# Designing a minibinder against TssJ

The target is the type VI secretion system lipoprotein TssJ from Photobacterium swingsii.

Target sequence: MKKWLNALLMASSLTGCVVYPTERVYLQPIIHTATSNTAASELVASQSCGYHAAKYDGLKQTLSDSTMTVFPSYVEDEPLSFTLVARSSVADSADALQMKENIRVVINDDKSSVYPFAVVQIFERRQGEVISRWYKAEIEVPAKNVRSLGIYVKPFMKMDTSGAEPAEIEFNFEKAAVSDIYYGSINC

Starting minibinder: MLDKELDVTEEEAEEILEELYKRDGKDIEVIGYDDDISIIWNKKENEAYVKYDGVLYIKKFDN

This is the structural model for those sequences.
Amino acid sequence: MKKWLNALLMASSLTGCVVYPTERVYLQPIIHTATSNTAASELVASQSCGYHAAKYDGLKQTLSDSTMTVFPSYVEDEPLSFTLVARSSVADSADALQMKENIRVVINDDKSSVYPFAVVQIFERRQGEVISRWYKAEIEVPAKNVRSLGIYVKPFMKMDTSGAEPAEIEFNFEKAAVSDIYYGSINC
Amino acid sequence: MLDKELDVTEEEAEEILEELYKRDGKDIEVIGYDDDISIIWNKKENEAYVKYDGVLYIKKFDN
Repeated sequence: MKKWLNALLMASSLTGCVVYPTERVYLQPIIHTATSNTAASELVASQSCGYHAAKYDGLKQTLSDSTMTVFPSYVEDEPLSFTLVARSSVADSADALQMKENIRVVINDDKSSVYPFAVVQIFERRQGEVISRWYKAEIEVPAKNVRSLGIYVKPFMKMDTSGAEPAEIEFNFEKAAVSDIYYGSINC
Repeated sequence: MLDKELDVTEEEAEEILEELYKRDGKDIEVIGYDDDISIIWNKKENEAYVKYDGVLYIKKFDN
């Protein structure tokens, strides 16, 4: 670490956090309550700080001992992307190529369209018999053309399991613009 | 892919992330946060900064 960089960072910490008014354009999560056929979805935040009103920008669902969490990313001049966090047992884990085969993407409620996308594993963390993996997916569609997003994920099945295909987990989002305040610090 | 550990202290790691976090989403994206992990994507360099258990890693991607 360069000395002048350290001094600059320390001076910024002494002056406190930067807070400013802004507008967040993003893919807002649409939660589902539990039904006889689906589990309830849970709102989650991708950041501990940052946006206030639009803080909850992801969806989490739990199935048995596995969880899936989706955070879409909206940047107007970029392709649409999302982060998928998969937490499962070590025995049921899959690599990024297998994860891509378990994901289906629906843009603007057009279930007939097929959009190419790529999936890359960013990080994995093992805690005992549980492994968590972070994936980034980029979809070959301009984000500005997306008004709604549906992401359908198949839960993993053990290699020696037989029977019916597991139900897909559904994550839904709609584009929104929200007047907000941005809290520019990791410490809030 | 290869994760590269940066040779920094935990305090230095937090200072690096704090500076990145002050930027809006133009050059970076915060793509994950949990009690013990922070993941920030630097879009200009196409790389992720991952802070886990006090250690800062960089994961680089090919376009």

All structures and outcomes here are computed, so each change in binding is a prediction rather than a measurement.

## Binder strand 4 and the loop after the helix

What does A48G, in strand 4, do to the starting design? The mutant is predicted to bind far more weakly. Binder Ala48 only grazes target Ile122, yet with glycine the model cannot place the binder reliably. So small a contact hardly explains this; glycine's flexibility may destabilize the strand.

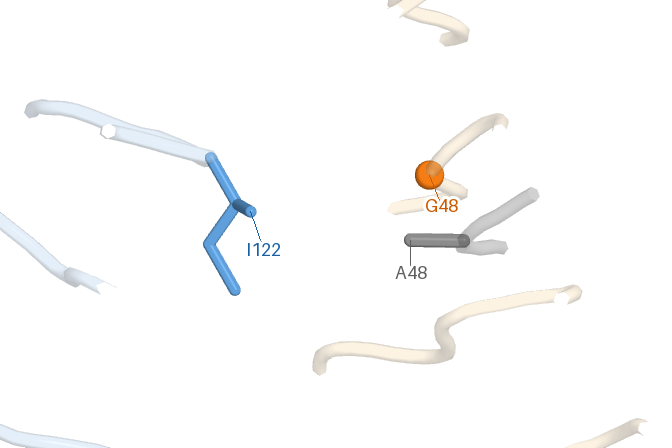
A48G beside target Ile122, with the old side chain gray, the new one orange and target residues blue. Here and below, any dashes link polar atoms that lie close in one sampled model; the text follows the consensus of the predictions, so the two can differ.

How does the loop edit D24E fare? It is predicted to improve binding, and this mutant becomes the working design, the base for further edits. Binder Asp24 merely brushes target Tyr20, whereas Glu24 hydrogen-bonds to target Tyr182, probably thanks to its longer reach. Binder Ile37 also gains packing against target Arg125.

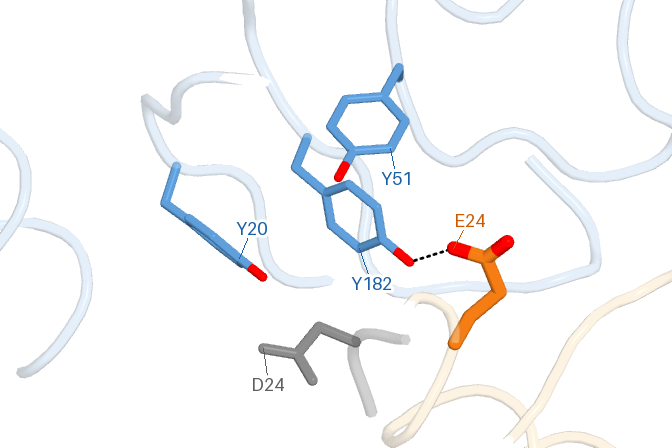
D24E with target Tyr20, Tyr51 and Tyr182.

## Binder strand 2

What follows from D34Q? The mutant is expected to be a much weaker binder. Binder Asp34 forms a salt bridge with target Arg125; with the longer, neutral glutamine, no dependable complex emerges. Either charge or length could be responsible.

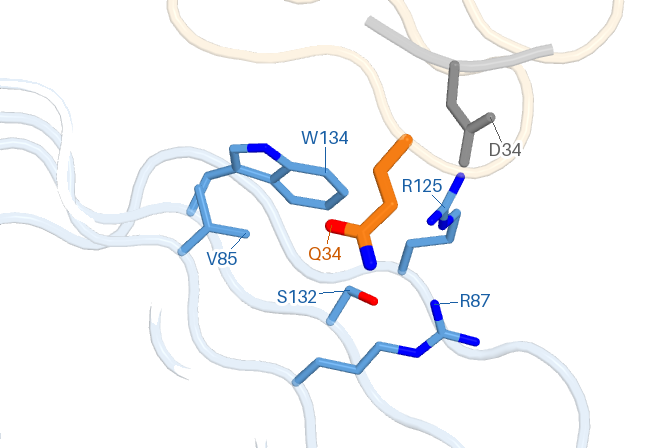
D34Q laid onto the earlier pose, with target Arg87, Arg125 and Trp134.

And what about D34N? It is predicted to impair binding, so Asp34 stays. Asparagine is about the size of aspartate but hardly meets target Arg125. Together, the two amide mutants suggest that the negative charge matters here.

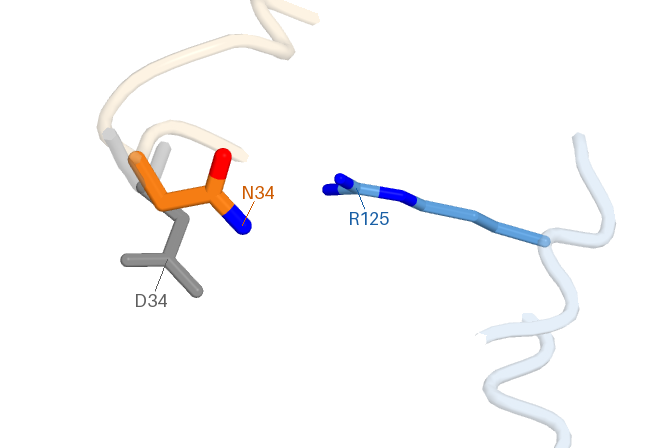
D34N with target Arg125.

How does the interface respond to E29Y? The modelled interface deteriorates. Binder Glu29 hydrogen-bonds to target Ser73 and pairs with target Lys136. Tyrosine rests against that serine and bonds to the backbone of target Pro72, which apparently cannot repay the lost salt bridge. Binder Glu24 also loses its bond to target Tyr182.

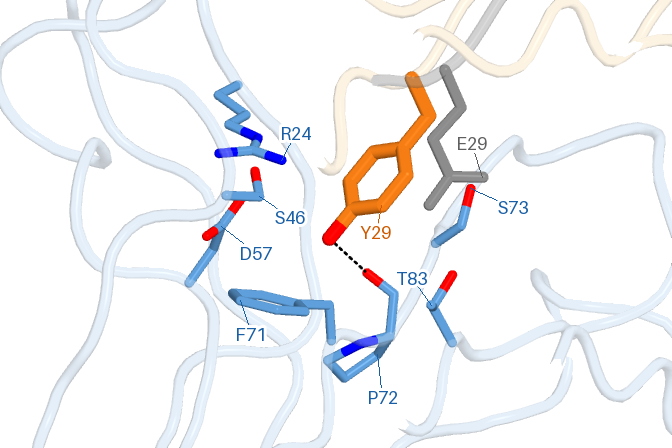
E29Y with target Phe71, Pro72 and Ser73.

What is the effect of V30N? This mutant is far less likely to bind, by the model. Binder Val30 sits against target Ser48, while the asparagine version finds no convincing placement. Valine's branched, nonpolar side chain probably supports both the strand and its packing.

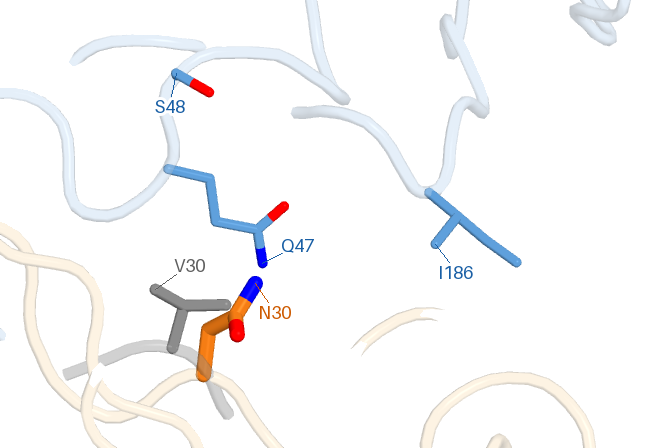
V30N with target Gln47, Ser48 and Ile186.

What is the effect of Y33N? The mutant is predicted to bind more tightly and becomes the working design. Binder Tyr33 hydrogen-bonds to target Asn187; Asn33 instead nestles against target Gln47 and bonds to the backbones of target Gln47 and Ile186. A short amide seems well suited to reaching these main-chain groups. Binder Lys59 also gains a bond to the backbone of target Ile122.

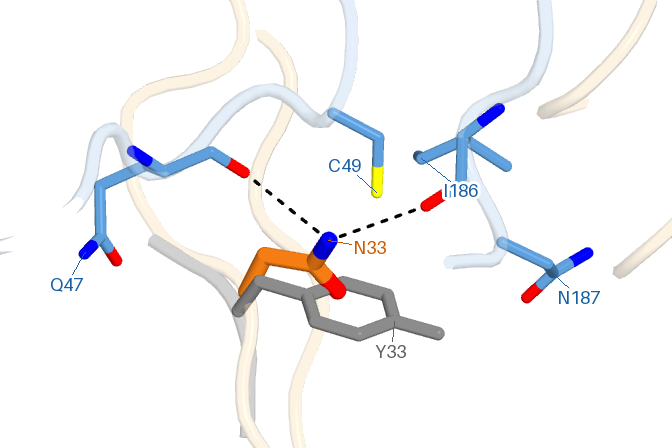
Y33N with target Gln47, Ile186 and Asn187.

## The binder's helix and the sheet facing target Phe123

What happens with Y21M+N46K+Y52E? The modelled interface improves, and all three edits are carried forward. In the helix, binder Met21 gives up tyrosine's hydrogen bonds but still covers target Ser185 and Ile186. In strand 4, binder Lys46 makes no lasting contact, while Glu52 trades packing on target Phe123 for a salt bridge with target Arg125. Binder Asp34 switches from that arginine to target Arg87. No single edit can take the credit.

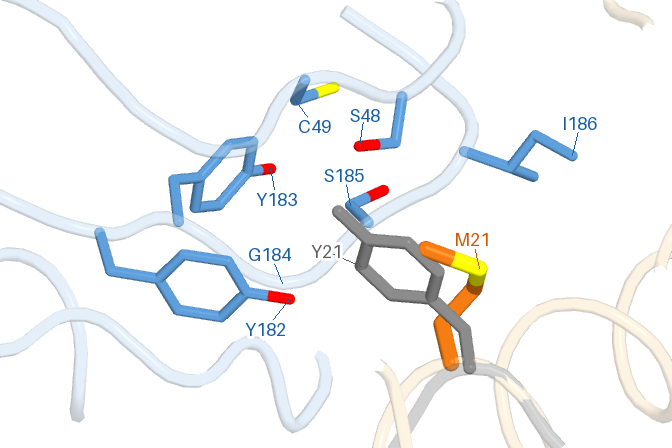
Y21M with target Ser48, Ser185 and Ile186.

How does I39K, in strand 3, turn out? It is predicted to impair binding severely. Binder Ile39 lies against target Phe123 and Trp134, and with lysine the binder's position becomes uncertain. Burying a charge in this aromatic patch is probably costly.

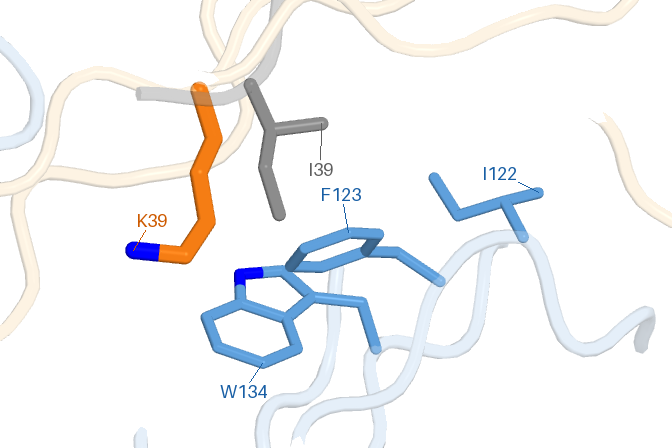
I39K with target Ile122, Phe123 and Trp134.

What comes of D36H+I40M+K43M+F61I? The mutant is expected to be a far weaker binder. In the working design, loop residues Asp36 and Lys43 form salt bridges with target Arg125 and Glu78, respectively. Binder Ile40 touches target Ile186, and binder Phe61 covers target Val120 and Ile122. The mutant yields no trustworthy complex, so the effects of removing charges and reshaping packing cannot be separated.

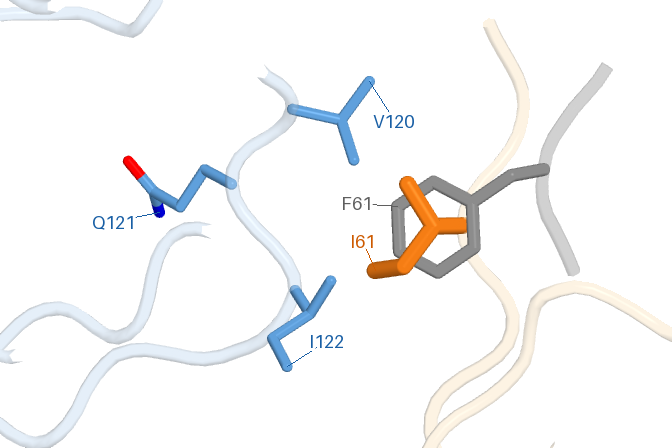
F61I with target Val120, Gln121 and Ile122.

Where does I37L, in strand 3, leave the design? Predicted binding is about the same, and the working design keeps Ile37. Both isomers contact target Phe123, Arg125 and Trp134, suggesting that this spot accepts either hydrophobic shape.

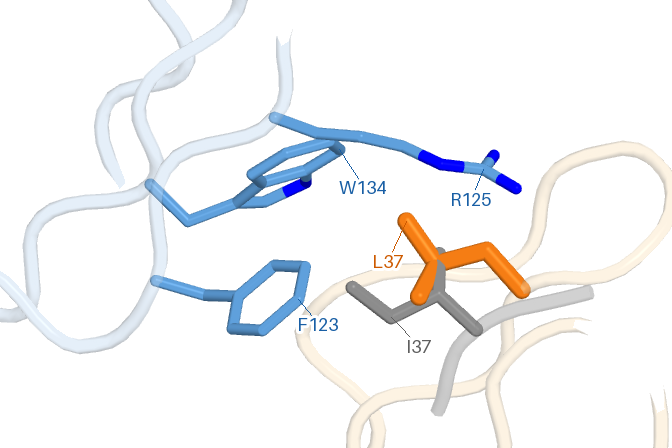
I37L with target Phe123, Arg125 and Trp134.

## Around target Gln47 and Trp134

How does E14Y+V30L+G32S+N33Y compare with the working design? It is predicted to bind much more weakly. Binder Tyr33 abandons asparagine's backbone bonds for target Thr69, Phe71, Val85 and Trp134. Binder Leu30 retains only target Gln47, and binder Ser32 pairs backbones with target Ser46. In the helix, Tyr14 swaps a bond to target Asn187 for packing on target Ile186, and binder Glu18 loses its bonds to target Ser185 and Ile186. The new contacts apparently cannot replace this polar network.

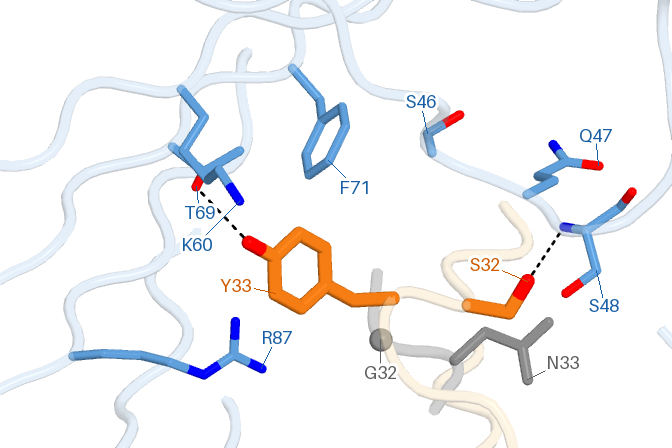
N33Y and G32S with target Ser46, Gln47, Thr69 and Phe71.

What does G32E do alone? The mutant is less likely to bind, by the model. Binder Gly32 scarcely reaches target Gln47 and Trp134, whereas glutamate packs against and hydrogen-bonds to the tryptophan. However, binder Glu14 and Glu18 lose bonds to target Asn187 and Ser185, respectively. Making room for a side chain here may disturb the helix's contacts.

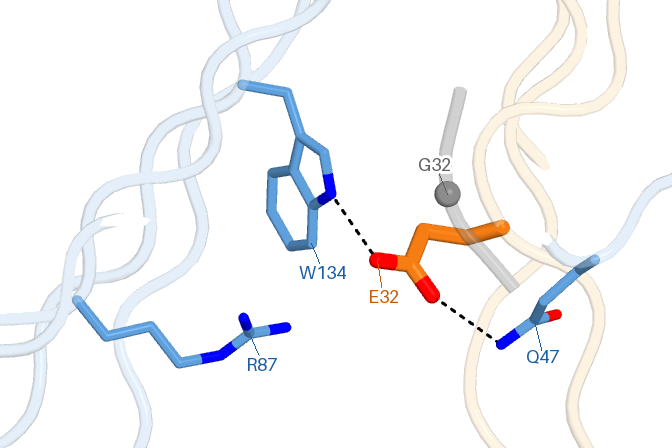
G32E with target Gln47, Arg87 and Trp134.

What results from N33I+K43E+E52A+F61I? The modelled interface deteriorates sharply, and the binder shifts. Binder Ile33 meets target Phe71 and Val85, without asparagine's hydrogen bonds. Binder Glu43 replaces a salt bridge with like charge near target Glu78 and Glu138, and binder Ala52 loses the bridge to target Arg125. Binder Ile61 keeps phenylalanine's partners. The polar losses are plausible causes, though none is isolated.

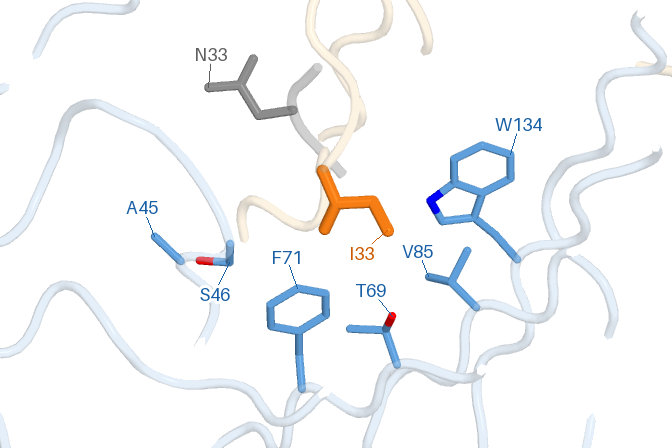
N33I with target Phe71, Val85 and Trp134, the old binder laid onto the new pose.

## Across the binder's sheet and helix

How does the design respond to I39M? The mutant is predicted to bind far more weakly. Binder Met39 still touches target Phe123 and Trp134, so the local contacts do not explain it. Elsewhere, binder Glu18 loses its bonds to target Asn187, and binder Asn33 its bond to the backbone of target Gln47. Taken with I39K, this suggests that isoleucine's branched shape matters as well as its hydrophobicity.

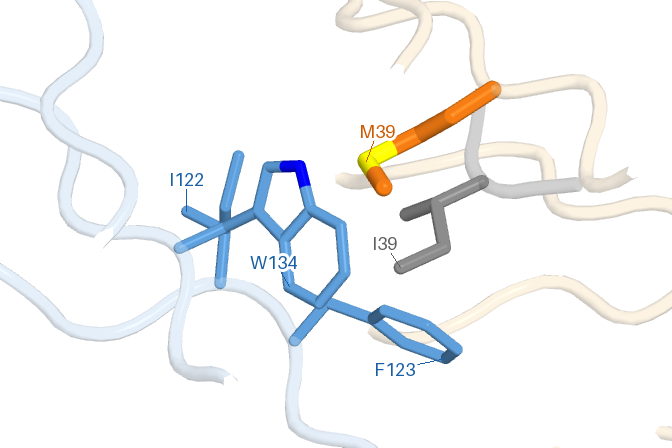
I39M with target Ile122, Phe123 and Trp134.

What does M21Y+V30K+G32Q bring? The mutant is expected to be a weaker binder. Binder Tyr21 loses methionine's hold on target Ser185 and Ile186, and binder Lys30 keeps only target Ser48. Binder Gln32 bonds to target Trp134 while helix contacts disappear. This echoes G32E and hints again at crowding, although the other edits may contribute.

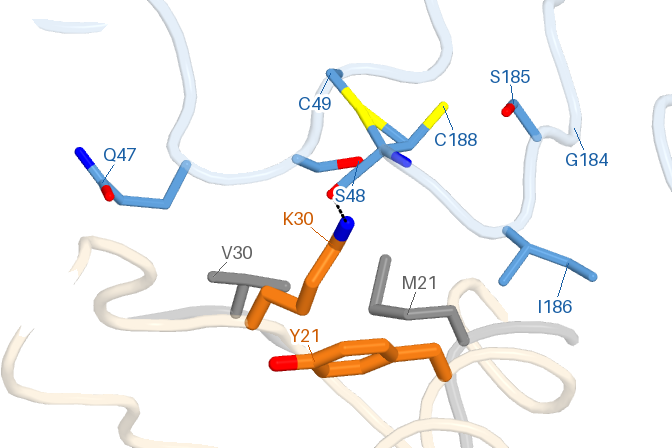
V30K and M21Y with target Ser48, Ser185 and Ile186.

How does E14Y+I31L+E52R fare? It is predicted to impair binding greatly, and the binder moves on the target. Binder Tyr14 again forfeits the bond to target Asn187. In strand 2, Leu31 keeps target Thr83 but loses target Ile122 and the backbone's bonds to target Gln47 and Trp134. Binder Arg52 faces target Arg125, probably turning attraction into repulsion.

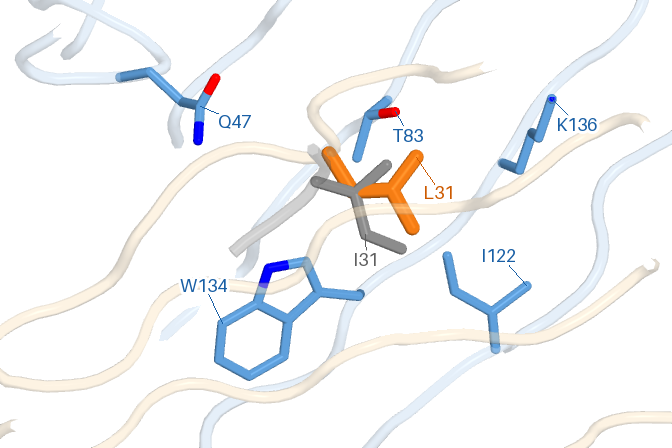
I31L with target Gln47, Thr83, Ile122 and Trp134.

What happens with D3E+I37L+E47I+E52Y? The mutant is predicted to bind more tightly and becomes the working design. Binder Tyr52 gives up a salt bridge to pack against target Phe123 and Arg125, while binder Asp34 regains its bridge to that arginine. Binder Lys46 now pairs with target Glu138. Binder Leu37, which changes little alone, lies on target Phe123 and Trp134. Binder positions 3 and 47 make no persistent target contact before or after. The gain belongs to the combination.

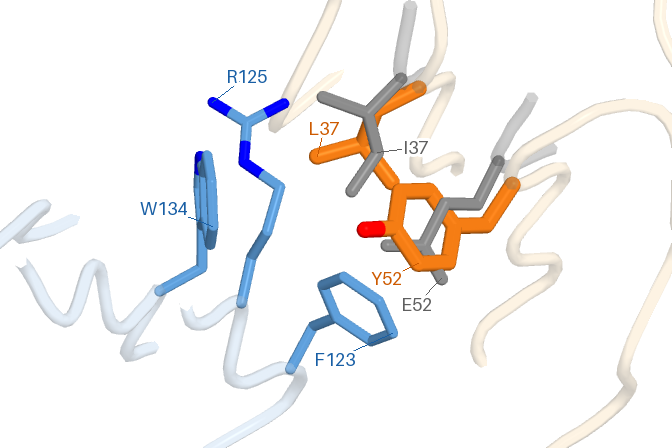
I37L and E52Y with target Phe123, Arg125 and Trp134.

## The whole interface

This last mutant is the best design overall and is expected to be a far stronger binder than the start. It carries D3E+Y21M+D24E+Y33N+I37L+N46K+E47I, with position 52 back to tyrosine, and its interface is modelled with confidence.

Final sequence: MLEKELDVTEEEAEEILEELMKREGKDIEVIGNDDDLSIIWNKKEKIAYVKYDGVLYIKKFDN

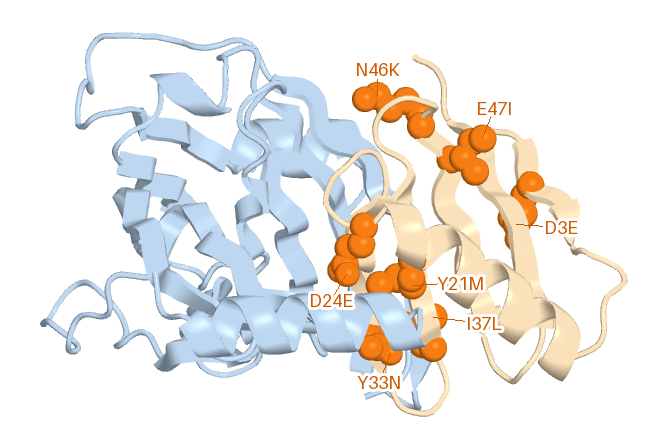
The final complex, with the target pale blue, the binder pale orange and side chains that differ from the start as orange spheres.

The predictions favor a hydrophobic sheet over target Ile122, Phe123 and Trp134, supplied by binder Ile31, Ile39, Trp41, Val50, Tyr52 and Phe61. Binder position 37 accepts leucine or isoleucine, whereas position 39 strongly prefers isoleucine to methionine or lysine.

Around this patch, they favor complementary charges: binder Asp34 and Asp36 facing target Arg125, binder Glu29 facing target Lys136, and binder Lys43 and Lys46 near target Glu78 and Glu138.

At target Gln47, Ser48 and the stretch from Tyr182 to Asn187, they favor hydrogen bonds from binder Glu14, Glu18, Glu24 and Asn33, with nonpolar packing from binder Met21 and Val30.

In the binder, the predictions argue against neutralizing positions 29 or 34, putting asparagine at 30 or glycine at 48, and adding a long side chain at 32. Combined edits also suggest avoiding bulky or nonpolar residues at 33, and like charges opposite target Arg125 or Glu78.